Fitting a nanobody to the charged helices of chlamydial bS20

The target is small ribosomal subunit protein bS20 from Chlamydiota, and the face in question poses a mixed chemical problem. It is mostly helical, with a few greasy side chains scattered among many charged ones. A binder has to cover the greasy patches, satisfy the lysines, arginines and glutamates around them, and avoid stranding a charge where it has no partner. The starting point is a nanobody, a single antibody domain that makes contact mainly through three loops, CDR1 to CDR3.

Every structure and every binding outcome here is a computed prediction; nothing was measured.

Target sequence: MISPSNKTLTQKIFMTEEKKKNKRPTAQKRDIRNEKRRVINKSFKSEVRTTMRTFEGAWKNQDKEKTEEILKMVYRMVDKCVKRGIYKPNKAARIKATAYAQCAALAS
Starting nanobody: QVQLQESGGGLVQAGGSLRLSCAVSGITFRNYFLYWYRQAPGKQRELVAIINGMGFATYADSAKGRFTISRDNTKNTVYLQMDNLKPEDTAVYYCNAFNPNNNYWGQGTQVTVSS

Predicted structure:
């Protein structure tokens, strides 16, 4: 036992434990909430990409009915991406315009 | 190897409710959009509802406000809750799983709505 067990070492340990115990529950809840939001936003981006690929699959198959219904889904999803701060409005507008034009071409 | 099995159809009085189920096996379920279609006697098959892997749903006009599509990715099952049923909802209802590479259909379940 090197003289580390004197008052100075005990006070250092106490101060370290007190700092750890003083972390506020609100800060811990915020950190958990932020990580959940990040994971949800990443999943949302991935599903938008999958929705666009599925839209193009239906479009290539000349399936007007599927394509029109998936187009509605694309609009709702990219609008939600704007509300969540995942997309800027101009990106959402470009995605919608491209998908709309493809769907309109199926009319004949 | 891929199976889509619909269930929950039957005879119901107008104004009643039914819940259709479609159990799916042989695919990575979450990678597929799930669809309900229906075909009434003498009519072409028509789309009723779509749900994507994240649970976003869209509906044909005939289904809006009365039907709800949902999915449970842990049970590999898609559902169609049908409320306030009308005689014109009488049809064979089909489950469909679709992605860019594959398009799978179930055999259908009969729904009959009596007045």
């Amino acid at each position: 036992m090197i003289s580390p067990s004197n008052k100075t070492l005990t006070q250092k340990i106490f101060m370290t434990e007190e700092k750890k115990k003083n972390k506020r529950p609100t800060a811990q809840k915020r950190d958990i909430r932020n990580e959940k939001r990040r994971v949800i936003n990443k999943s949302f981006k991935s599903e938008v990409r999958t929705t666009m690929r599925t839209f193009e699959g239906a479009w290539k198959n000349q399936d007007k009915e599927k394509t029109e219904e998936i187009l509605k889904m694309v609009y709702r999803m990219v609008d939600k991406c704007v509300k969540r701060g995942i997309y800027k409005p101009n990106k959402a507008a470009r995605i919608k315009a491209t998908a709309y034009a493809q769907c309109a071409a199926l009319a004949s | 190897q891929v199976q889509l099995q619909e269930s929950g159809g039957g005879l119901v009085q107008a104004g009643g409710s039914l819940r259709l189920s479609c159990a799916v096996s042989g695919i990575t379920f979450r990678n597929y959009f799930l669809y309900w279609y229906r075909q009434a006697p003498g009519k072409q098959r028509e789309l009723v509802a779509i749900i994507n892997g994240m649970g976003f749903a869209t509906y044909a006009d005939s289904a809006k406000g009365r039907f709800t599509i949902s999915r449970d990715n842990t049970k590999n099952t898609v559902y169609l809750q049908m409320d306030n049923l009308k005689p014109e909802d009488t049809a064979v209802y089909y489950c469909n799983a679709f992605n860019p590479n594959n398009n799978y259909w179930g055999q259908g379940t009969q729904v009959t709505v009596s007045s």

Residues are numbered sequentially along each chain. In the starting model, CDR2 does much of the work: I50, N52, M54 and F56 line up along target residues F44, E47, E69, M73 and M77. CDR1 contributes F33 and Y35, while CDR3 adds N96, F98 and P100 around target K66 and T54. Each variant below is compared with the parent, meaning the best design so far.

What's the verdict on N96Y + N103Q, two changes in CDR3? Neutral: predicted binding is about the same, and the parent stays. N96 hydrogen-bonds to target K66, and Y96 keeps that bond while laying its ring against the lysine. N103 only grazes K66, and Q103 has no steady contact. Elsewhere L47 loses target E65 and N52 loses its bond to T51, while Y37 gains E69, so gains and losses may offset.

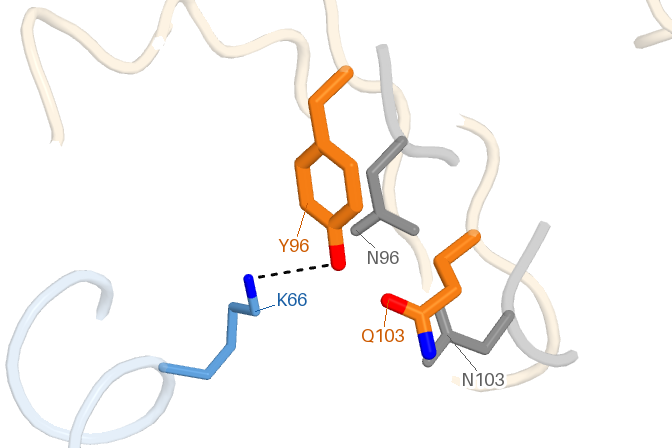
Close-up of N96→Y + N103→Q beside target K66, with the old side chains gray, the new ones orange and the target blue. Each close-up shows one of several predicted models, with close polar atoms joined by dashes; the discussion ignores those that don't recur across predictions.

Any binding benefit from N52→H in CDR2? None; it's a large predicted liability, and the parent stays. N52 sits against target E47 and M73 and hydrogen-bonds to T51. The model can't place the variant with confidence, so its new contacts can't be read. A bulkier histidine ring may simply not suit a spot that asparagine fills with a small polar group.

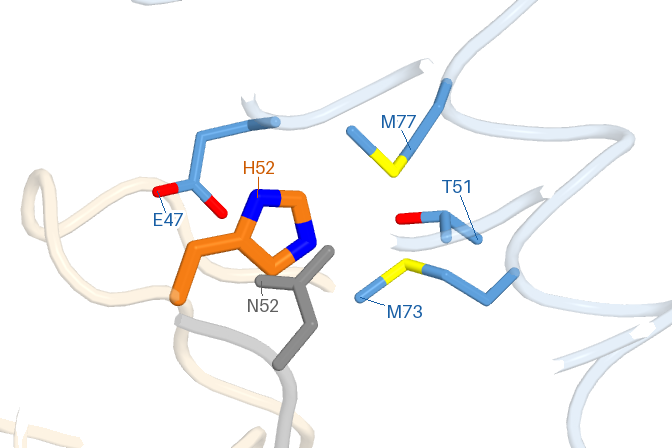
Close-up of N52→H near target E47, T51, M73 and M77.

Before I put Y59→S on the order sheet, tell me: does it hurt binding to the target? No, it's predicted to be essentially neutral, and the parent stays. At this CDR2 position both the tyrosine and the serine make only passing contact with target E69 and K72. Neighboring T58 picks up a hydrogen bond to E69. Trimming a large ring probably costs little when that ring was doing little.

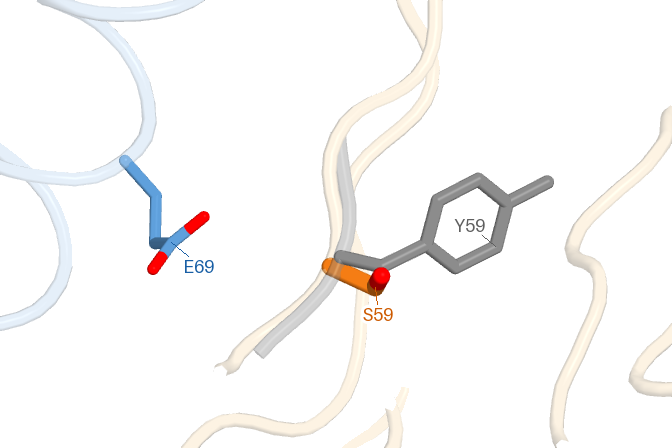
Close-up of Y59→S near target E69.

Is the N103→D variant going to bind the target worse? Yes, far worse by prediction, so the parent stays. N103, in CDR3, just brushes target K66, whereas D103 is modelled in a salt bridge with it. On paper that is a good pairing of opposite charges. The contacts don't explain the drop, which is a useful warning that a new salt bridge is no guarantee of a gain.

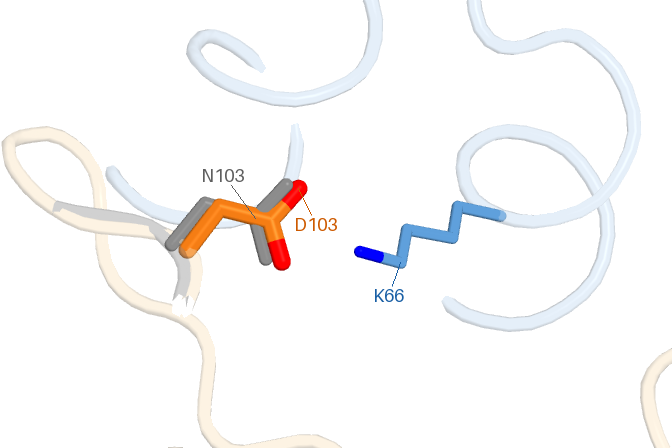
Close-up of N103→D near target K66.

How does the N52→D variant stack up against the parent on binding? Well behind it, the model predicts, so N52 stays. The asparagine touches target E47 and M73 and bonds to T51; the aspartate version has no reliably modelled pose. The likely problem is charge: D52 would bring a negative group close to E47, which is also negative.

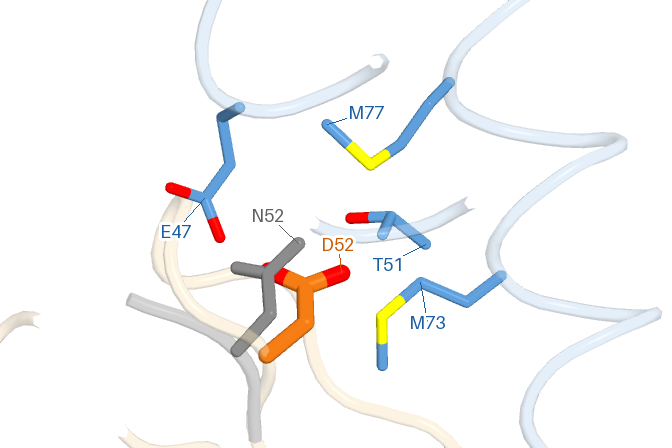
Close-up of N52→D laid onto the earlier design's pose, near target E47, T51, M73 and M77.

True or false: the F98→M variant would outperform the parent in binding the target. False; the two are predicted to tie, and the parent stays. F98, in CDR3, covers target T54, G57, A58 and K66. M98 keeps A58 and K66 but gives up the other two, and nearby P100 also lets go of T54. Methionine is still greasy and flexible, which may be enough here.

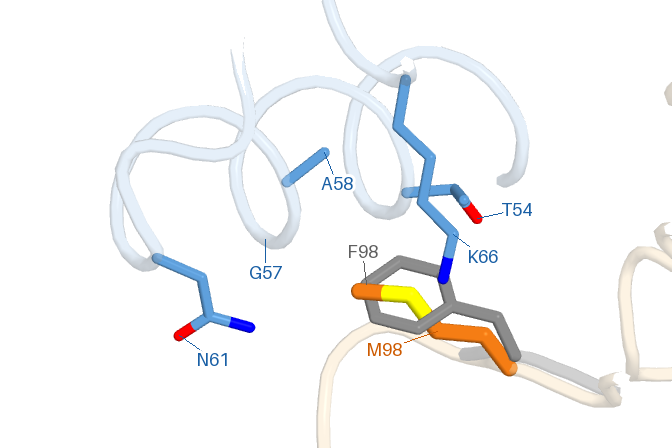
Close-up of F98→M near target T54, G57, A58, N61 and K66.

What's the verdict on F56→N in CDR2? Unfavourable, with weaker predicted binding, and the parent stays. F56 lies across target F44, M73, M77 and K80. N56 swaps all of that for a hydrogen bond to K80. N52 also trades its T51 bond for one to E47, and M54 loses S43. One polar bond probably can't repay the loss of an aromatic ring from a greasy patch.

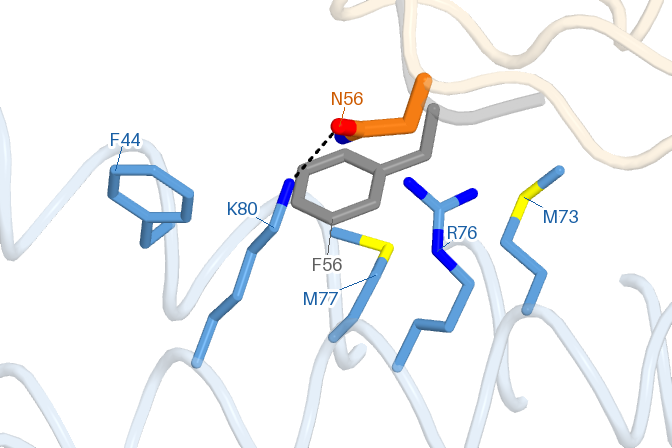
Close-up of F56→N near target F44, M73, R76, M77 and K80.

Any binding benefit from T58→F, also in CDR2? None; predicted binding weakens, and the parent stays. T58 hydrogen-bonds to the backbone of target E69 and rests on K72 and M73. F58 has no such bond and leans on K72 and R76 instead. F33 loses M73 and L47 loses E65, though Y37 gains a bond to E69. A big greasy ring seems a poor trade for a small polar group among charged side chains.

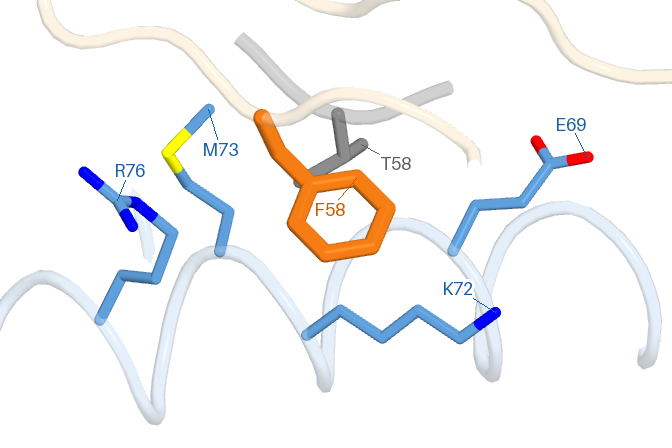
Close-up of T58→F near target E69, K72, M73 and R76.

Before I order I50→L + P100→A, one change in CDR2 and one in CDR3: do they hurt binding to the target? No, together they're predicted to help, and this variant becomes the new parent. L50 keeps I50's contacts with target E69 and M73 and adds I70. A100 holds on to R53 but drops P100's contact with T54. F33 now reaches I70 too. Better greasy cover around I70 may be the reason, but the pair was tested together, so neither change can claim the credit.

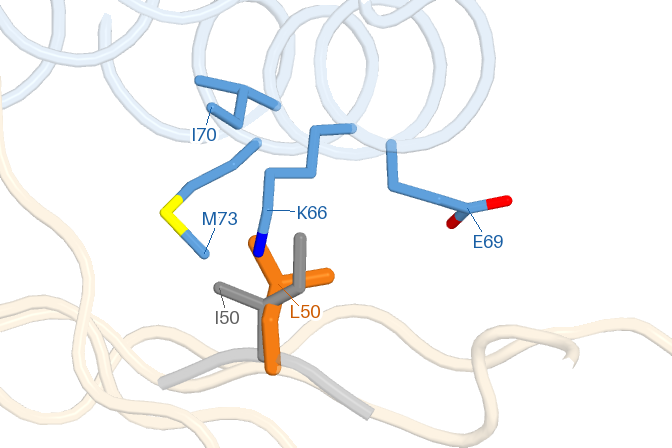
Close-up of I50→L from the I50→L + P100→A variant, near target K66, E69, I70 and M73.

Is the F33→T variant going to bind the target worse? No, about equally, by prediction, so the parent stays. In CDR1, F33 rests against target T51, T54, I70 and M73, and T33 only skims T54. That looks like a heavy loss, yet T58 regains its bond to the backbone of E69 and its contact with M73, which may compensate.

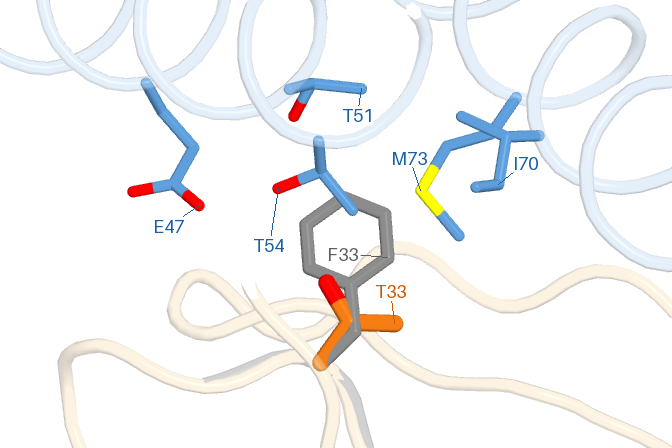
Close-up of F33→T near target E47, T51, T54, I70 and M73.

How does the F33→I variant stack up against the parent on binding? Ahead of it, the model predicts, so I33 is carried forward. I33 keeps target T54 and I70 but gives up T51 and M73, and L47 loses its contacts with E65. The listed contacts shrink while the prediction improves, so they don't explain the gain. What can be said is that I33 stays greasy where it meets I70.

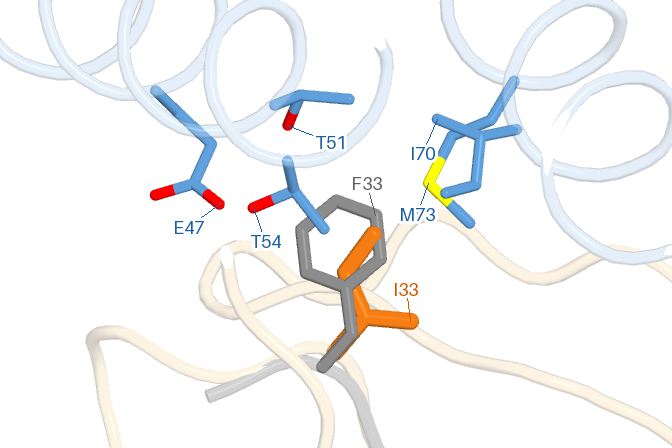
Close-up of F33→I near target E47, T51, T54, I70 and M73.

True or false: the N52→S + A57→K variant would outperform the parent in binding the target. False; it's predicted to fall far behind, and the parent stays. S52 keeps target M73 but loses E47 and the hydrogen bond to T51. K57 still makes A57's backbone hydrogen bond to R76. Serine's shorter reach may be part of the trouble, though the lysine, placed near an arginine, can't be cleared by this variant alone.

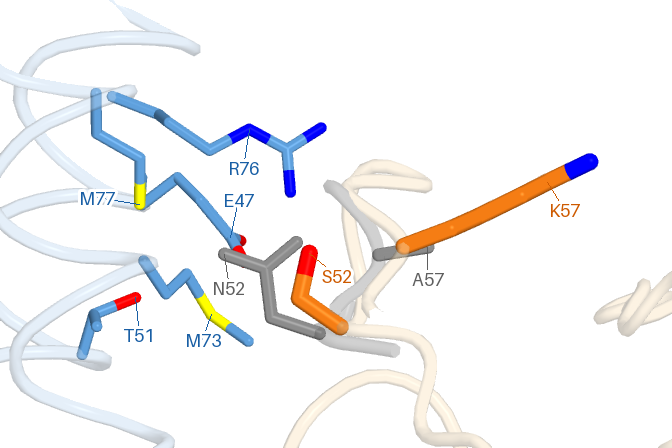
Close-up of N52→S + A57→K near target E47, T51, M73, R76 and M77.

What's the verdict on A57→T by itself? Neutral: predicted binding is unchanged, and the parent stays. The contact that matters at this CDR2 position is a hydrogen bond from the binder's backbone to target R76, and T57 makes it just as A57 does. Swapping the side chain leaves it intact.

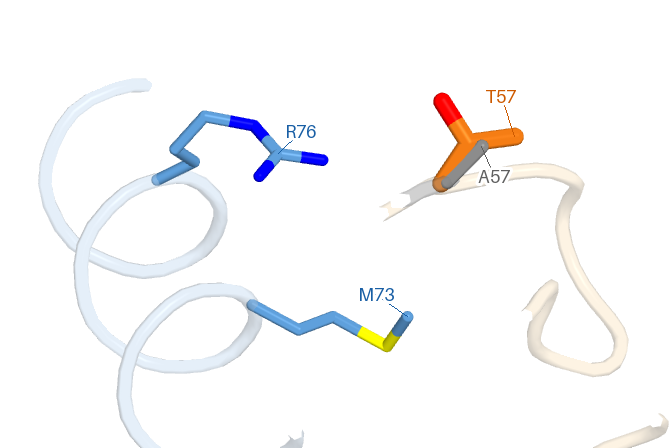
Close-up of A57→T near target M73 and R76.

Any binding benefit from Y35→E in CDR1? None; it's a large predicted liability, and the parent stays. Y35 lays its ring against target K66. Glutamate might be expected to like a lysine, but the model finds no pose it trusts. Losing the ring, and placing a charge close to greasy I70, probably outweighs any attraction.

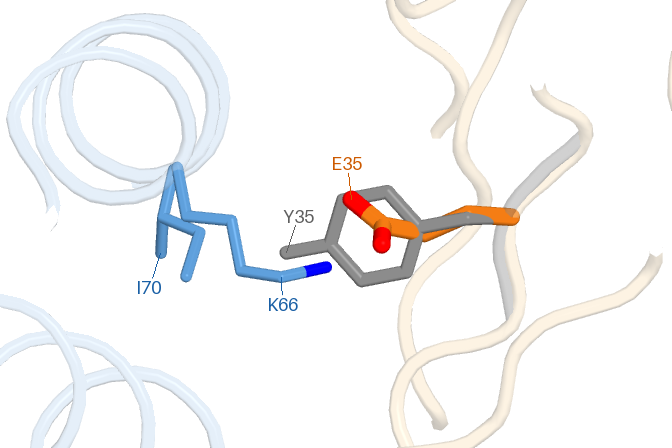
Close-up of Y35→E laid onto the earlier design's pose, near target K66 and I70.

Before Y35→F goes on the order sheet: does it hurt binding to the target? No, it's predicted to help, and F35 joins the parent. The ring still covers target K66 and now reaches I70 as well. L47 recovers its backbone hydrogen bond to E65, and L50 also touches I70. Dropping the hydroxyl leaves a purely greasy ring, which plausibly suits a spot beside an isoleucine.

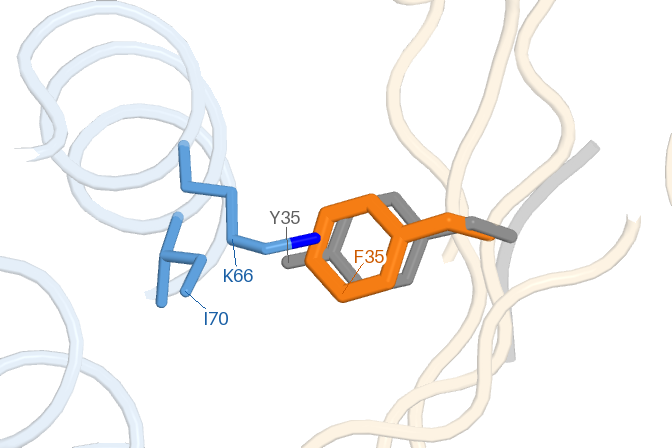
Close-up of Y35→F near target K66 and I70.

Is the A57→R variant going to bind the target worse? No, about equally, according to the model, so the parent stays. R57 keeps the backbone hydrogen bond to target R76, and no other contact changes. Even a long, positively charged side chain seems tolerable here, presumably because it can point away from the arginine.

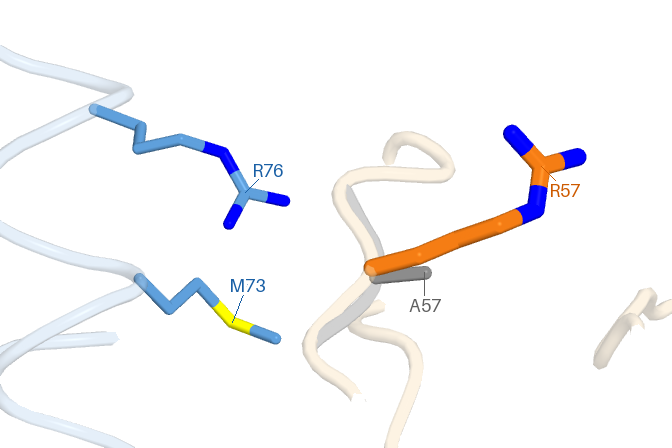
Close-up of A57→R near target M73 and R76.

How does the L50→I variant, which restores the original CDR2 residue, stack up against the parent? Roughly level in predicted binding, so L50 stays. Both side chains touch target E69, I70 and M73. T58 and the backbone of Y59 gain hydrogen bonds around E69 and K72, without a visible payoff. Leucine and isoleucine are similar in size and greasiness, so a tie is unsurprising.

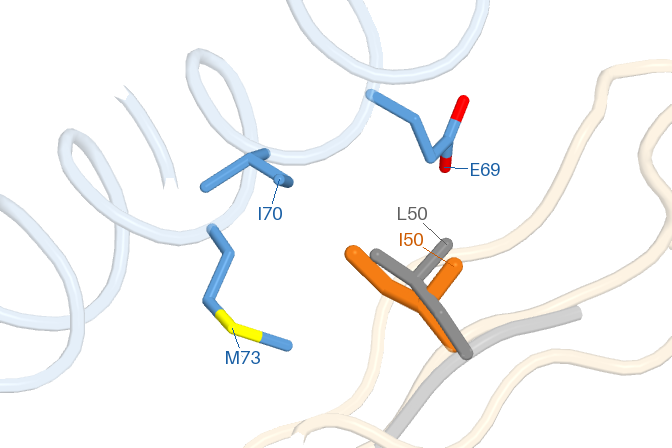
Close-up of L50→I near target E69, I70 and M73.

True or false: the N52→I + A57→L variant would outperform the parent in binding the target. False; it's predicted to do far worse, and the parent stays. I52 touches target T50, T51 and M73 but loses E47 and the hydrogen bond to T51. L57 keeps its backbone bond to R76. The whole pose shifts, with I33 leaving I70 and L47 leaving E65. A greasy side chain can't replace asparagine's polar bond, which may be what unsettles the fit.

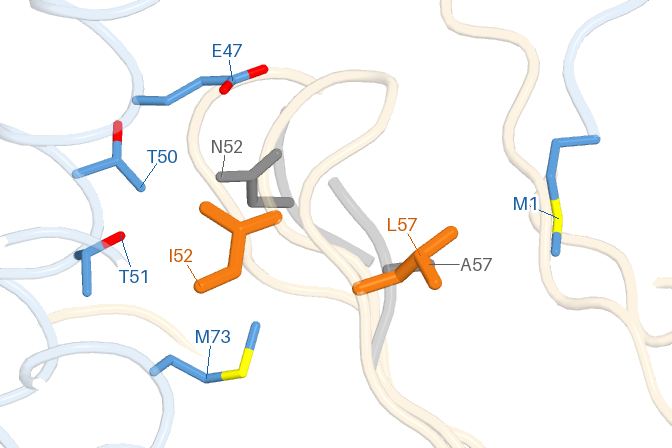
Close-up of N52→I + A57→L, with the old binder laid onto the new pose, near target M1, E47, T50, T51 and M73.

What's the verdict on N52→L + A57→Q? Unfavourable, with weaker predicted binding, so the parent stays. L52 keeps target E47 and M73 and adds M77, but the hydrogen bond to T51 is gone. Q57 holds the backbone bond to R76. L50 also loses I70, and T58 loses K72. Extra greasy contact apparently doesn't make up for the missing polar one, though the two changes weren't separated.

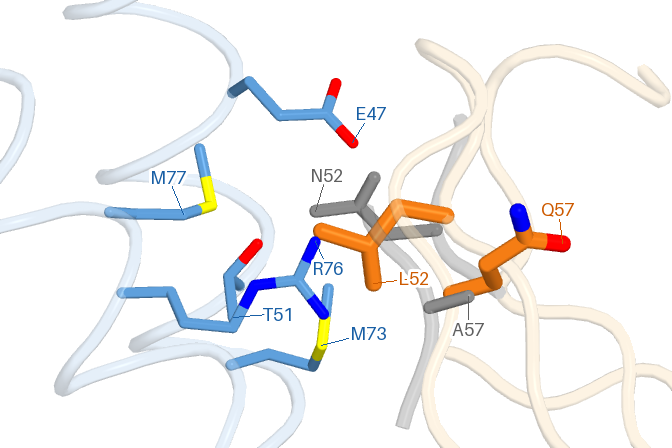
Close-up of N52→L + A57→Q near target E47, T51, M73, R76 and M77.

That makes the Y35→F variant the overall best. It carries F33→I, Y35→F, I50→L and P100→A, and its predicted binding is far better than the starting design's, with a confidently modelled interface.

Final nanobody: QVQLQESGGGLVQAGGSLRLSCAVSGITFRNYILFWYRQAPGKQRELVALINGMGFATYADSAKGRFTISRDNTKNTVYLQMDNLKPEDTAVYYCNAFNANNNYWGQGTQVTVSS

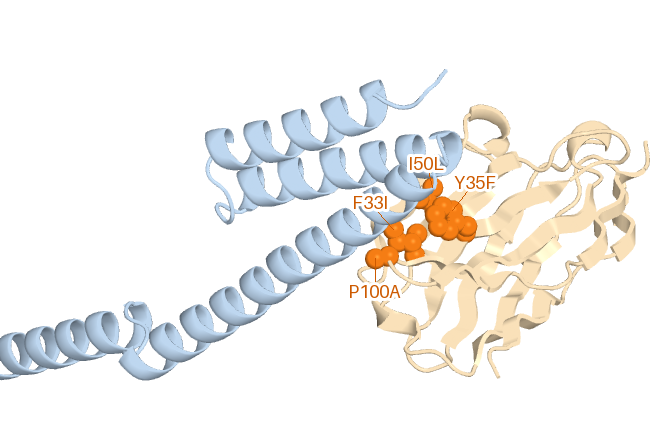
The whole final complex, with the target pale blue, the binder pale orange and the side chains that differ from the start as orange spheres.

So what does this target want from a binder? The predictions favor a greasy core around target I70 and M73. Binder position 50 does well with leucine or isoleucine. Position 35 wants an aromatic ring, with phenylalanine ahead of tyrosine and glutamate strongly disfavored. Position 33 favors isoleucine, while phenylalanine and threonine come out level with each other. At position 56, phenylalanine suits the patch around F44 and M77 much better than asparagine does.

Polar contacts matter at a few chosen places. Asparagine at 52 is the one to keep: every replacement tried was predicted to be worse, though three of them came with a change at 57. Threonine at 58 is favored over phenylalanine. Position 57 works through its backbone, so alanine, threonine and arginine all do. Positions 59 and 98 also look forgiving, at least to the single swaps tried.

Finally, the predictions advise caution with acids. Aspartate at 52 or 103 and glutamate at 35 all fared badly, even with lysine K66 close to two of those sites. Whether alanine at 100 helps remains open, since it was only tested alongside the change at 50.